# Side-chain preferences of a nanobody against a cupin barrel protein

The target is a Cupin 2 conserved barrel domain-containing protein from Pseudomonadota, possibly represented here by a single domain. Its site combines strands bearing both nonpolar and charged side chains, a short helical stretch and the neighbouring loops.

Target sequence: MSAAPGPHRFDDVRVILAPNGTATTKAITPNFYAELDGEFNNFEGHILVMAHSFSEDWGMWEMHPMGDEIVVLQEGDVDFVLWRDGAEAVLNIQEPGSYVVVPQGVWHTARPHKKTSMIFFTPGQGTRNEATPG

The starting binder is a nanobody (VHH) of 117 residues: QVQLQESGGGLVQAGGSLRLSCAASGSNAKIKYAGWYRQAPGKQRELVAVILNDETNYADSVKGRFTISRDNAKNTVYLQMDSLRPEDTAVYYCNAAFSITLFASYWGQGTQVTVSS

Backbone model:
Amino acid sequence: MSAAPGPHRFDDVRVILAPNGTATTKAITPNFYAELDGEFNNFEGHILVMAHSFSEDWGMWEMHPMGDEIVVLQEGDVDFVLWRDGAEAVLNIQEPGSYVVVPQGVWHTARPHKKTSMIFFTPGQGTRNEATPG
Amino acid sequence: QVQLQESGGGLVQAGGSLRLSCAASGSNAKIKYAGWYRQAPGKQRELVAVILNDETNYADSVKGRFTISRDNAKNTVYLQMDSLRPEDTAVYYCNAAFSITLFASYWGQGTQVTVSS
């Protein structure tokens, strides 16, 4: 038994899913990178489940080369933007519970219209983060 | 294109102070996570201080002497180092992340701090 079942809140606790499906709960702390560096084999085959709230454009693009990402709206109004075929494909998300599947290798960013909270299921292995897509 | 530039290192006498800066450029993204690490000759790199949003944490060896802070307007992270000791001598590296998932991070090239007795 690796963790108590809960209840937990994403404001306090992240979940890491191992390749075999085992869930590990991790407190949100300033030591995040130090903990990841030592514990999860360069995040090979793992999925990070976390919530994040934001009110400003990300200003950076992300790309996950080793799996699809699922992003679920909890509340807010956001333009979720994919880089496809050399252009921005804008997906506006306003209805709580709506989600987007970001295919592996697809650069993406977010531009909120108001404070927005989302839950992320992120295949973190090899993730890149750049000012411009692609 | 995103770059981190450290500055503020140098030679200082024991008991003195230095302020290290780490400025991000090449993007409008704000720093979400930042950490200062240090590496003395012949030793492994060790964590000194981290900041995530407004929460901070410090290595035991520097608590009460060092303060990490962030200036979002300048997209810059600072390490205020007071009451410096010879054992604080090291190359100090800035590490920062801009993504909301915090997986990808950037490193500066390092700045030397030398504390003489």

Numbering is sequential along each chain and follows no antibody convention. All structures and outcomes are computed rather than measured. Each trial modifies the template, meaning the best design so far.

Initially, the binder's CDR1 loop meets target Tyr33, Gly59 and Met60, CDR2 covers target Pro30, and CDR3 reaches across the strands.

## 1. Leu102→Phe

Leu102→Phe enlarges a CDR3 residue that rests against target Tyr33. The edit appears inconsequential for predicted binding and is not kept. Phenylalanine meets the same tyrosine, suggesting that extra bulk adds little here.

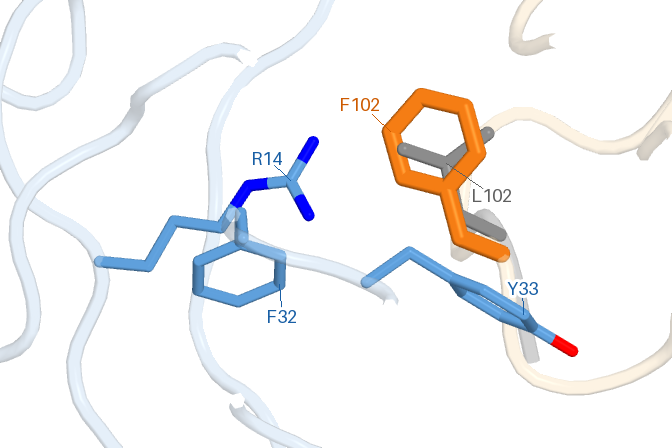
Leu102→Phe beside target Arg14, Phe32 and Tyr33, with the old side chain gray, the new one orange and target residues blue. These views use one predicted model apiece and draw its polar contacts as dashes; the text goes by what most predictions agree on, which may be fewer bonds.

## 2. Ile100→Val, Leu102→Ala and Phe103→Leu

Three CDR3 side chains shrink together. In the template, Ile100 touches target His52 and Trp58, Leu102 touches target Tyr33, and Phe103 lies among target Leu36, Phe43, Leu48, Thr122, Gly124 and Thr127. The combination likely wins on modelled binding and becomes the template.

Val100 contacts target Met50 and His52, and its backbone hydrogen-bonds to target Arg14 and Tyr33. Ala102 retains the tyrosine contact, while Leu103 retains target Phe43, Leu48, Gly124 and Thr127. Smaller nonpolar residues may let the loop seat better, although no single edit can be credited.

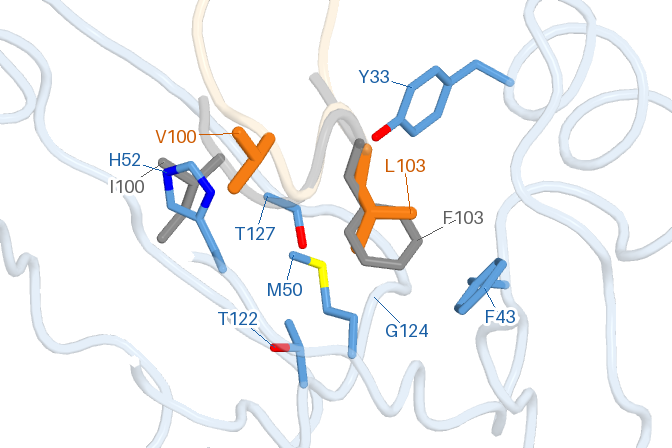
Phe103→Leu and Ile100→Val among target residues including Tyr33, Phe43, Met50 and His52.

## 3. Tyr33→Asn

Binder Tyr33, in CDR1, lies against the target's own Tyr33. Replacing it with asparagine is expected to weaken the complex greatly, and the template stands. The variant cannot be placed reliably on the target, so its contacts are unknown. Asparagine may be too short to cover the target ring.

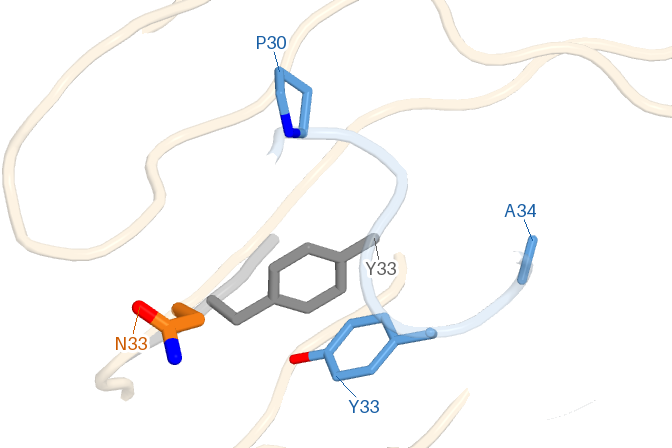
Binder Tyr33→Asn beside target Pro30, Tyr33 and Ala34.

## 4. Glu55→Gln

Glu55→Gln removes the charge from a CDR2 residue touching target Pro30. The prediction points to little change in affinity, so glutamate stays. Glutamine preserves the proline contact, which apparently needs no charge, although binder Thr101 loses its hydrogen bond to target Glu62.

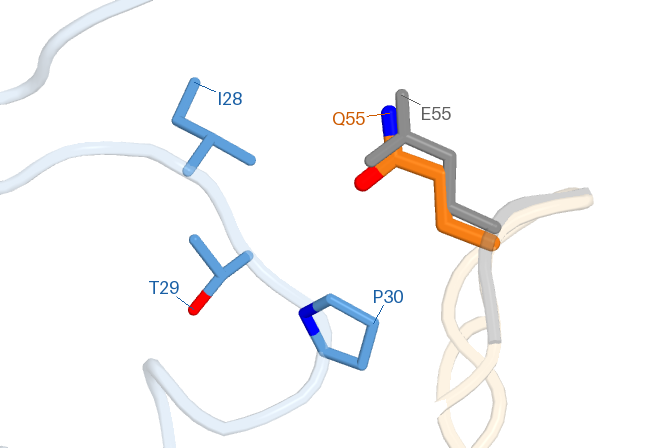
Glu55→Gln beside target Ile28, Thr29 and Pro30.

## 5. Phe98→Ile, Ser99→Asn and Leu103→Ala

These CDR3 edits replace Phe98, which touches target Met60; Ser99, which hydrogen-bonds to target Glu62; and Leu103, which covers the patch around target Leu48. The variant's affinity is estimated to be far lower than the template's, and it is discarded.

The binder shifts position. Ile98 still meets target Met60, but Asn99 loses the glutamate bond and Ala103 only grazes its patch. Either loss could contribute, and the trial cannot separate them.

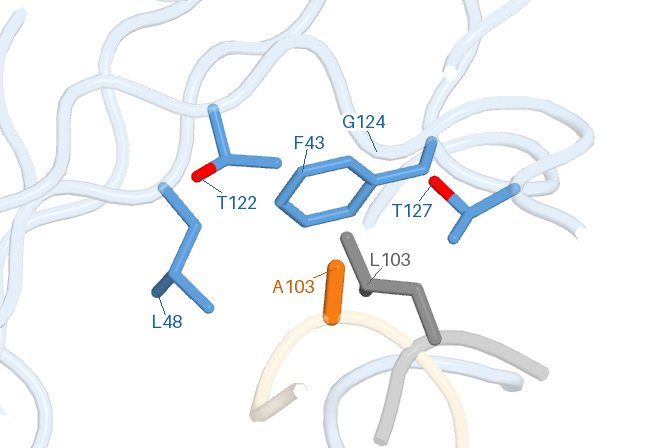
Leu103→Ala among target Phe43, Leu48, Thr122, Gly124 and Thr127.

## 6. Leu103→Ile

Binder Leu103, which contacts target Phe43, Leu48, Gly124 and Thr127, is exchanged for its isomer. The edit appears strongly detrimental to predicted binding and is dropped. Of those partners, isoleucine retains Leu48 and Gly124, and neighbouring binder Ala104 loses target Arg128. Since size is unchanged, branching nearer the backbone probably spoils the fit.

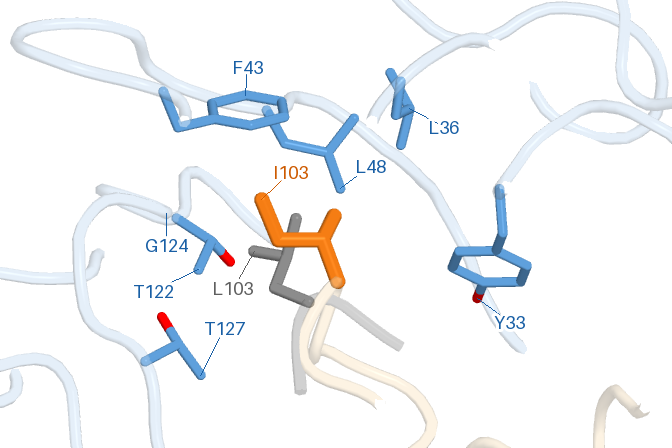
Leu103→Ile among target residues including Phe43, Leu48, Gly124 and Thr127.

## 7. Val50→Ser

Val50→Ser introduces a hydroxyl where CDR2 touches target Pro30 and Asn31. Against the template, it likely ties on modelled binding, and valine remains. Serine contacts the proline and hydrogen-bonds to its backbone, while binder Asn57 gains a bond to target Asn31. These polar gains may merely offset the lost nonpolar surface.

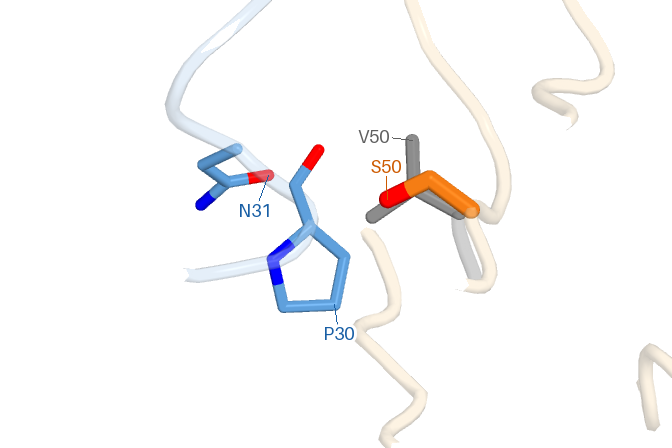
Val50→Ser beside target Pro30 and Asn31.

## 8. Ala102→Ser

Ala102→Ser adds a hydroxyl to the CDR3 methyl group facing target Tyr33. It is expected to weaken the complex severely and is not adopted. Serine hydrogen-bonds to target Asn129 instead of touching the tyrosine, and binder Leu103 loses target Thr127. The position seems to favor nonpolar contact, for which the new bond is a poor substitute.

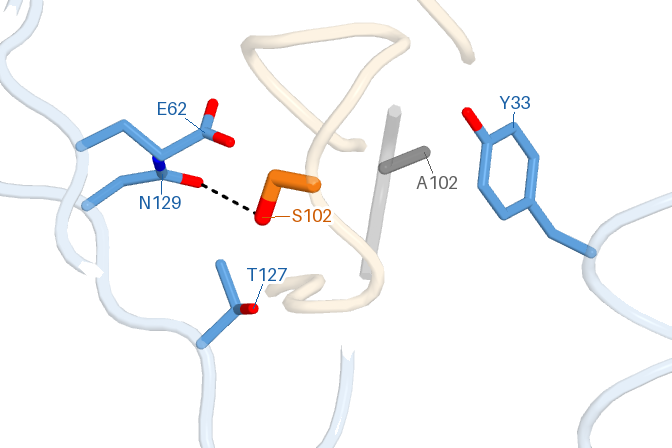
Ala102→Ser among target Tyr33, Glu62, Thr127 and Asn129.

## 9. Ser27→Asp

Ser27, in CDR1, hydrogen-bonds to the backbone of target Gly59. Changing it to aspartate brings a predicted loss of affinity, so serine stays. Aspartate finds no stable partner, and the nearby contact with target Gly59 passes from binder Ala29 to Asn28. A plausible cause is that a carboxylate cannot donate a hydrogen bond as a hydroxyl can.

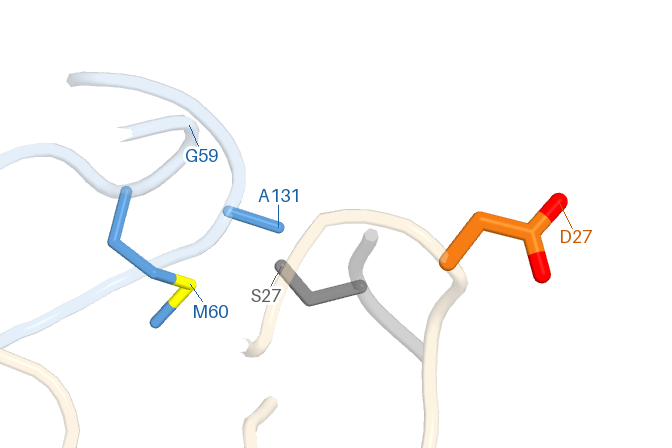
Ser27→Asp beside target Gly59, Met60 and Ala131.

## 10. Glu55→Leu

Glu55→Leu makes this CDR2 contact with target Pro30 nonpolar. The variant's affinity is estimated to be higher than that of the template, which it replaces.

Leucine still touches the proline. Binder Asn57 gains a hydrogen bond to target Asn31, Val100 reaches target Phe120, and the Thr101 backbone bonds to target Tyr33, although Leu103 loses target Phe43 and Gly124. Because glutamine makes little difference here, the benefit probably comes from matching the proline's hydrocarbon ring rather than from removing charge alone.

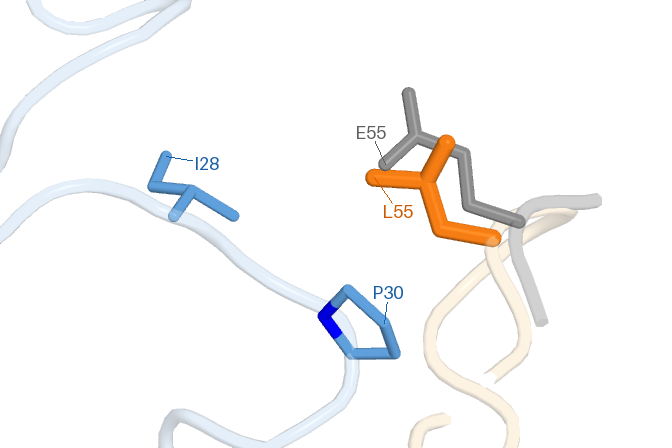
Glu55→Leu beside target Ile28 and Pro30.

## 11. Lys32→Trp

Lys32→Trp replaces a CDR1 residue that hydrogen-bonds to target His52. It appears detrimental to computed binding and is set aside. Tryptophan leans on the histidine without that bond, while binder Ser27 loses its bond to target Gly59 and Thr101 loses target Thr122. The rigid ring may displace its neighbours.

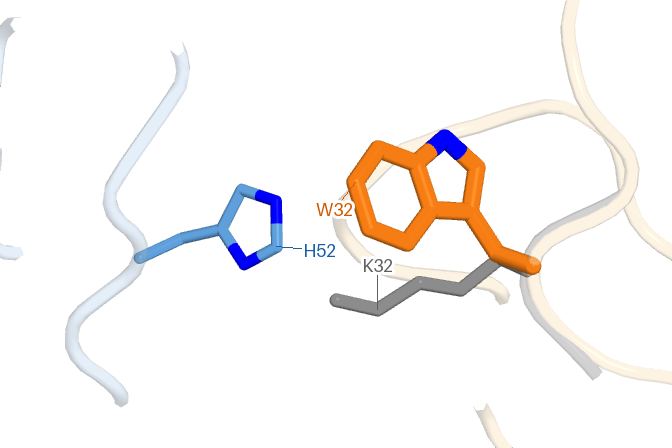
Lys32→Trp beside target His52.

## 12. Asn57→Asp

Asn57, in CDR2, touches target Pro30 and hydrogen-bonds to target Asn31. Aspartate here likely loses to the template on modelled binding and is not kept. The proline contact survives but the bond does not, suggesting that the neutral amide, with its hydrogen-bond donor, matters more than shape.

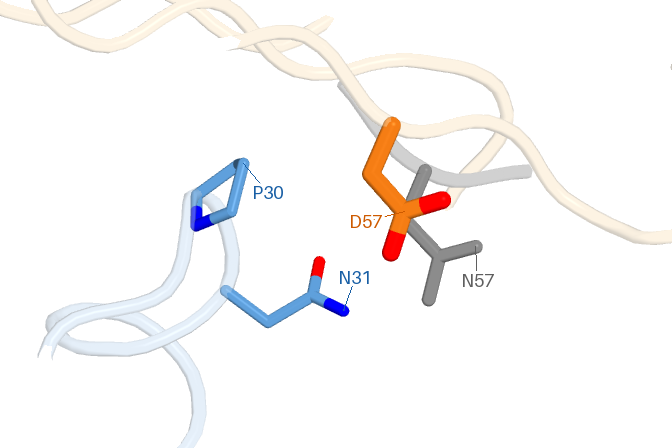
Asn57→Asp beside target Pro30 and Asn31.

## 13. Tyr33→Glu, Asn57→Arg and Phe98→Leu

This trial edits all three loops, where binder Tyr33 meets target Tyr33, Asn57 meets target Pro30 and Asn31, and Phe98 meets target Met60. The edits are expected to weaken the complex greatly, and none is retained. No dependable arrangement emerges, so contacts cannot show which is responsible.

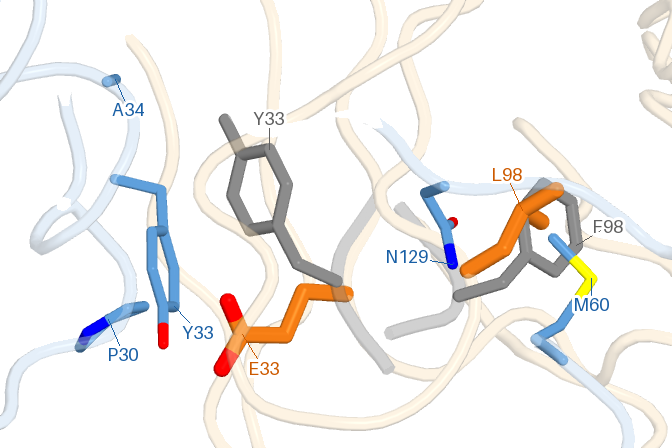
Binder Tyr33→Glu and Phe98→Leu, laid onto the earlier design's pose, near target Pro30, Tyr33 and Met60.

## 14. Gly26→Ser, Lys30→Arg and Thr101→Ile

In CDR1, Gly26 and Lys30 only brush target Ala131 and Glu56, respectively. In CDR3, Thr101 touches target Met50 and Thr122 and hydrogen-bonds to target Glu62 and, through its backbone, target Tyr33. Editing all three gives a predicted affinity loss, leaving the template unchanged.

Ser26 and Arg30 make no lasting contact. Ile101 lies against target Met50, Glu62 and Phe120 without either hydrogen bond. Covering a carboxylate with hydrocarbon may be costly, but the CDR1 edits could also contribute, since binder Ser27 and Ala29 both lose target Gly59.

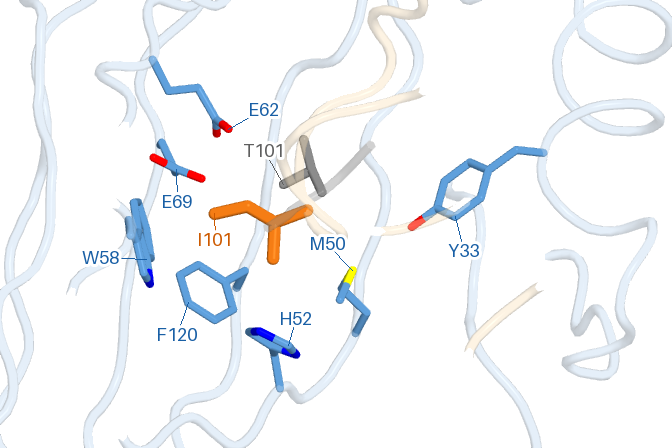
Thr101→Ile among target residues including Tyr33, Met50, Glu62 and Phe120.

## 15. Tyr33→Arg

Binder Tyr33, still against target Tyr33, becomes arginine. Affinity is estimated to exceed the template's, and the edit is carried forward. Arginine touches the same residue, so the contacts alone do not explain the gain. Its long side chain and flat, positive tip could support a cation–π interaction unavailable to asparagine or glutamate.

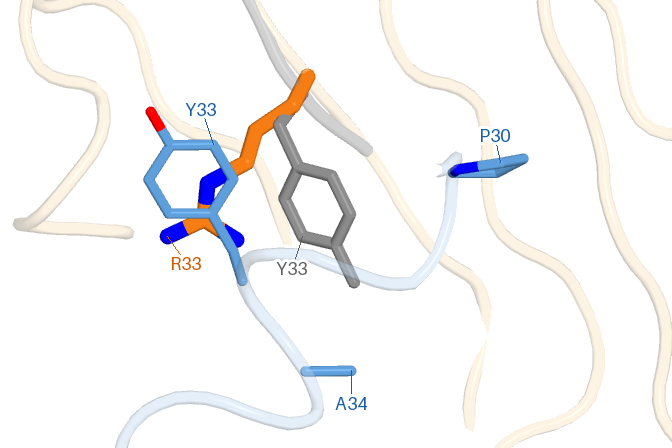
Binder Tyr33→Arg beside target Pro30, Tyr33 and Ala34.

## 16. Leu52→Val, Val100→Ala and Thr101→Pro

Before these edits, CDR2 Leu52 touches target Pro30 and Tyr33; CDR3 Val100 touches target His52, Trp58 and Phe120; and Thr101 bonds to target Tyr33 and Glu62. The combination appears strongly detrimental to predicted binding and is discarded.

Val52 loses the tyrosine, and Ala100 retains only the histidine, adding a backbone bond to target Tyr33. Pro101 contacts target His52, Trp58 and Phe120 but forms neither of threonine's bonds. Although the binder's Ala102 backbone now bonds to target Glu62, the rearrangement seems insufficient compensation. The edits' separate effects remain unresolved.

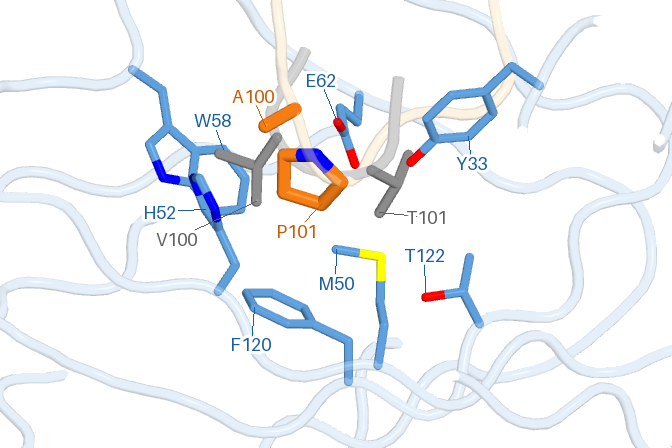
Thr101→Pro and Val100→Ala among target residues including Tyr33, His52, Trp58, Glu62 and Phe120.

## 17. Leu103→Ser

Leu103→Ser places a small polar residue where CDR3 touches target Leu48 and Thr127. It likely loses heavily on modelled binding, and the template holds. Serine touches target Leu36 instead, binder Ala104 loses target Arg128, and Ser27 and Ala29 lose target Gly59. Leucine's nonpolar bulk may therefore help position the wider interface.

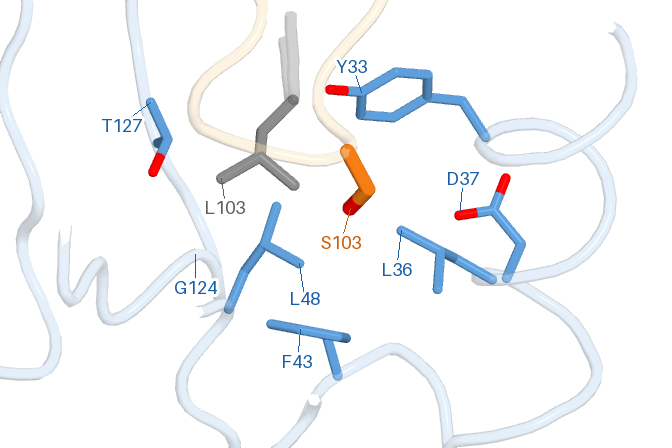
Leu103→Ser among target residues including Leu36, Phe43, Leu48 and Thr127.

## The resulting design and the target's preferences

The best design is that of trial 15, which carries Tyr33→Arg, Glu55→Leu, Ile100→Val, Leu102→Ala and Phe103→Leu. It is predicted to bind far better than the starting nanobody, through a confidently modelled interface.

Final sequence: QVQLQESGGGLVQAGGSLRLSCAASGSNAKIKRAGWYRQAPGKQRELVAVILNDLTNYADSVKGRFTISRDNAKNTVYLQMDSLRPEDTAVYYCNAAFSVTALASYWGQGTQVTVSS

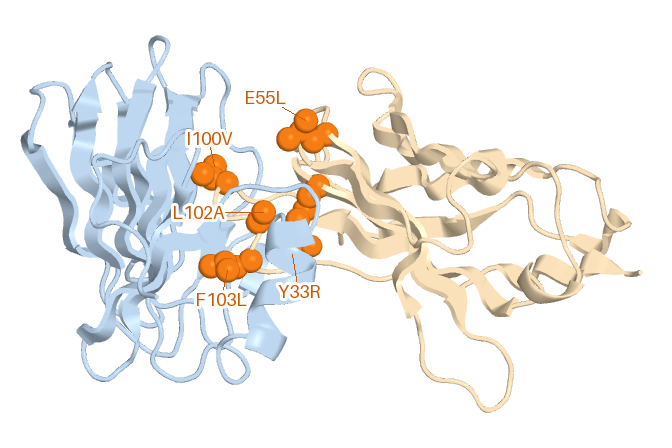
The final complex, with the target pale blue, the binder pale orange and side chains that differ from the start as orange spheres.

The predictions favor a closely fitted CDR3: Val100 against target His52, Trp58 and Phe120, nonpolar Ala102 against target Tyr33, and Leu103 against target Leu48 and Thr127. Binder Ser99 and Thr101 supply hydrogen bonds to target Glu62, and Phe98 covers target Met60, although these three are tested only in combined edits.

In the other loops, the predictions favor arginine at binder position 33, facing target Tyr33, and leucine at 55, facing target Pro30. They also favor preserving the hydrogen bonds from binder Ser27, Lys32 and Asn57 to target Gly59, His52 and Asn31, respectively. Binder position 50 accepts valine or serine.

The clearest predicted liabilities in the binder are isoleucine or serine at 103, serine at 102 and asparagine at 33, followed by aspartate at 27 or 57 and tryptophan at 32.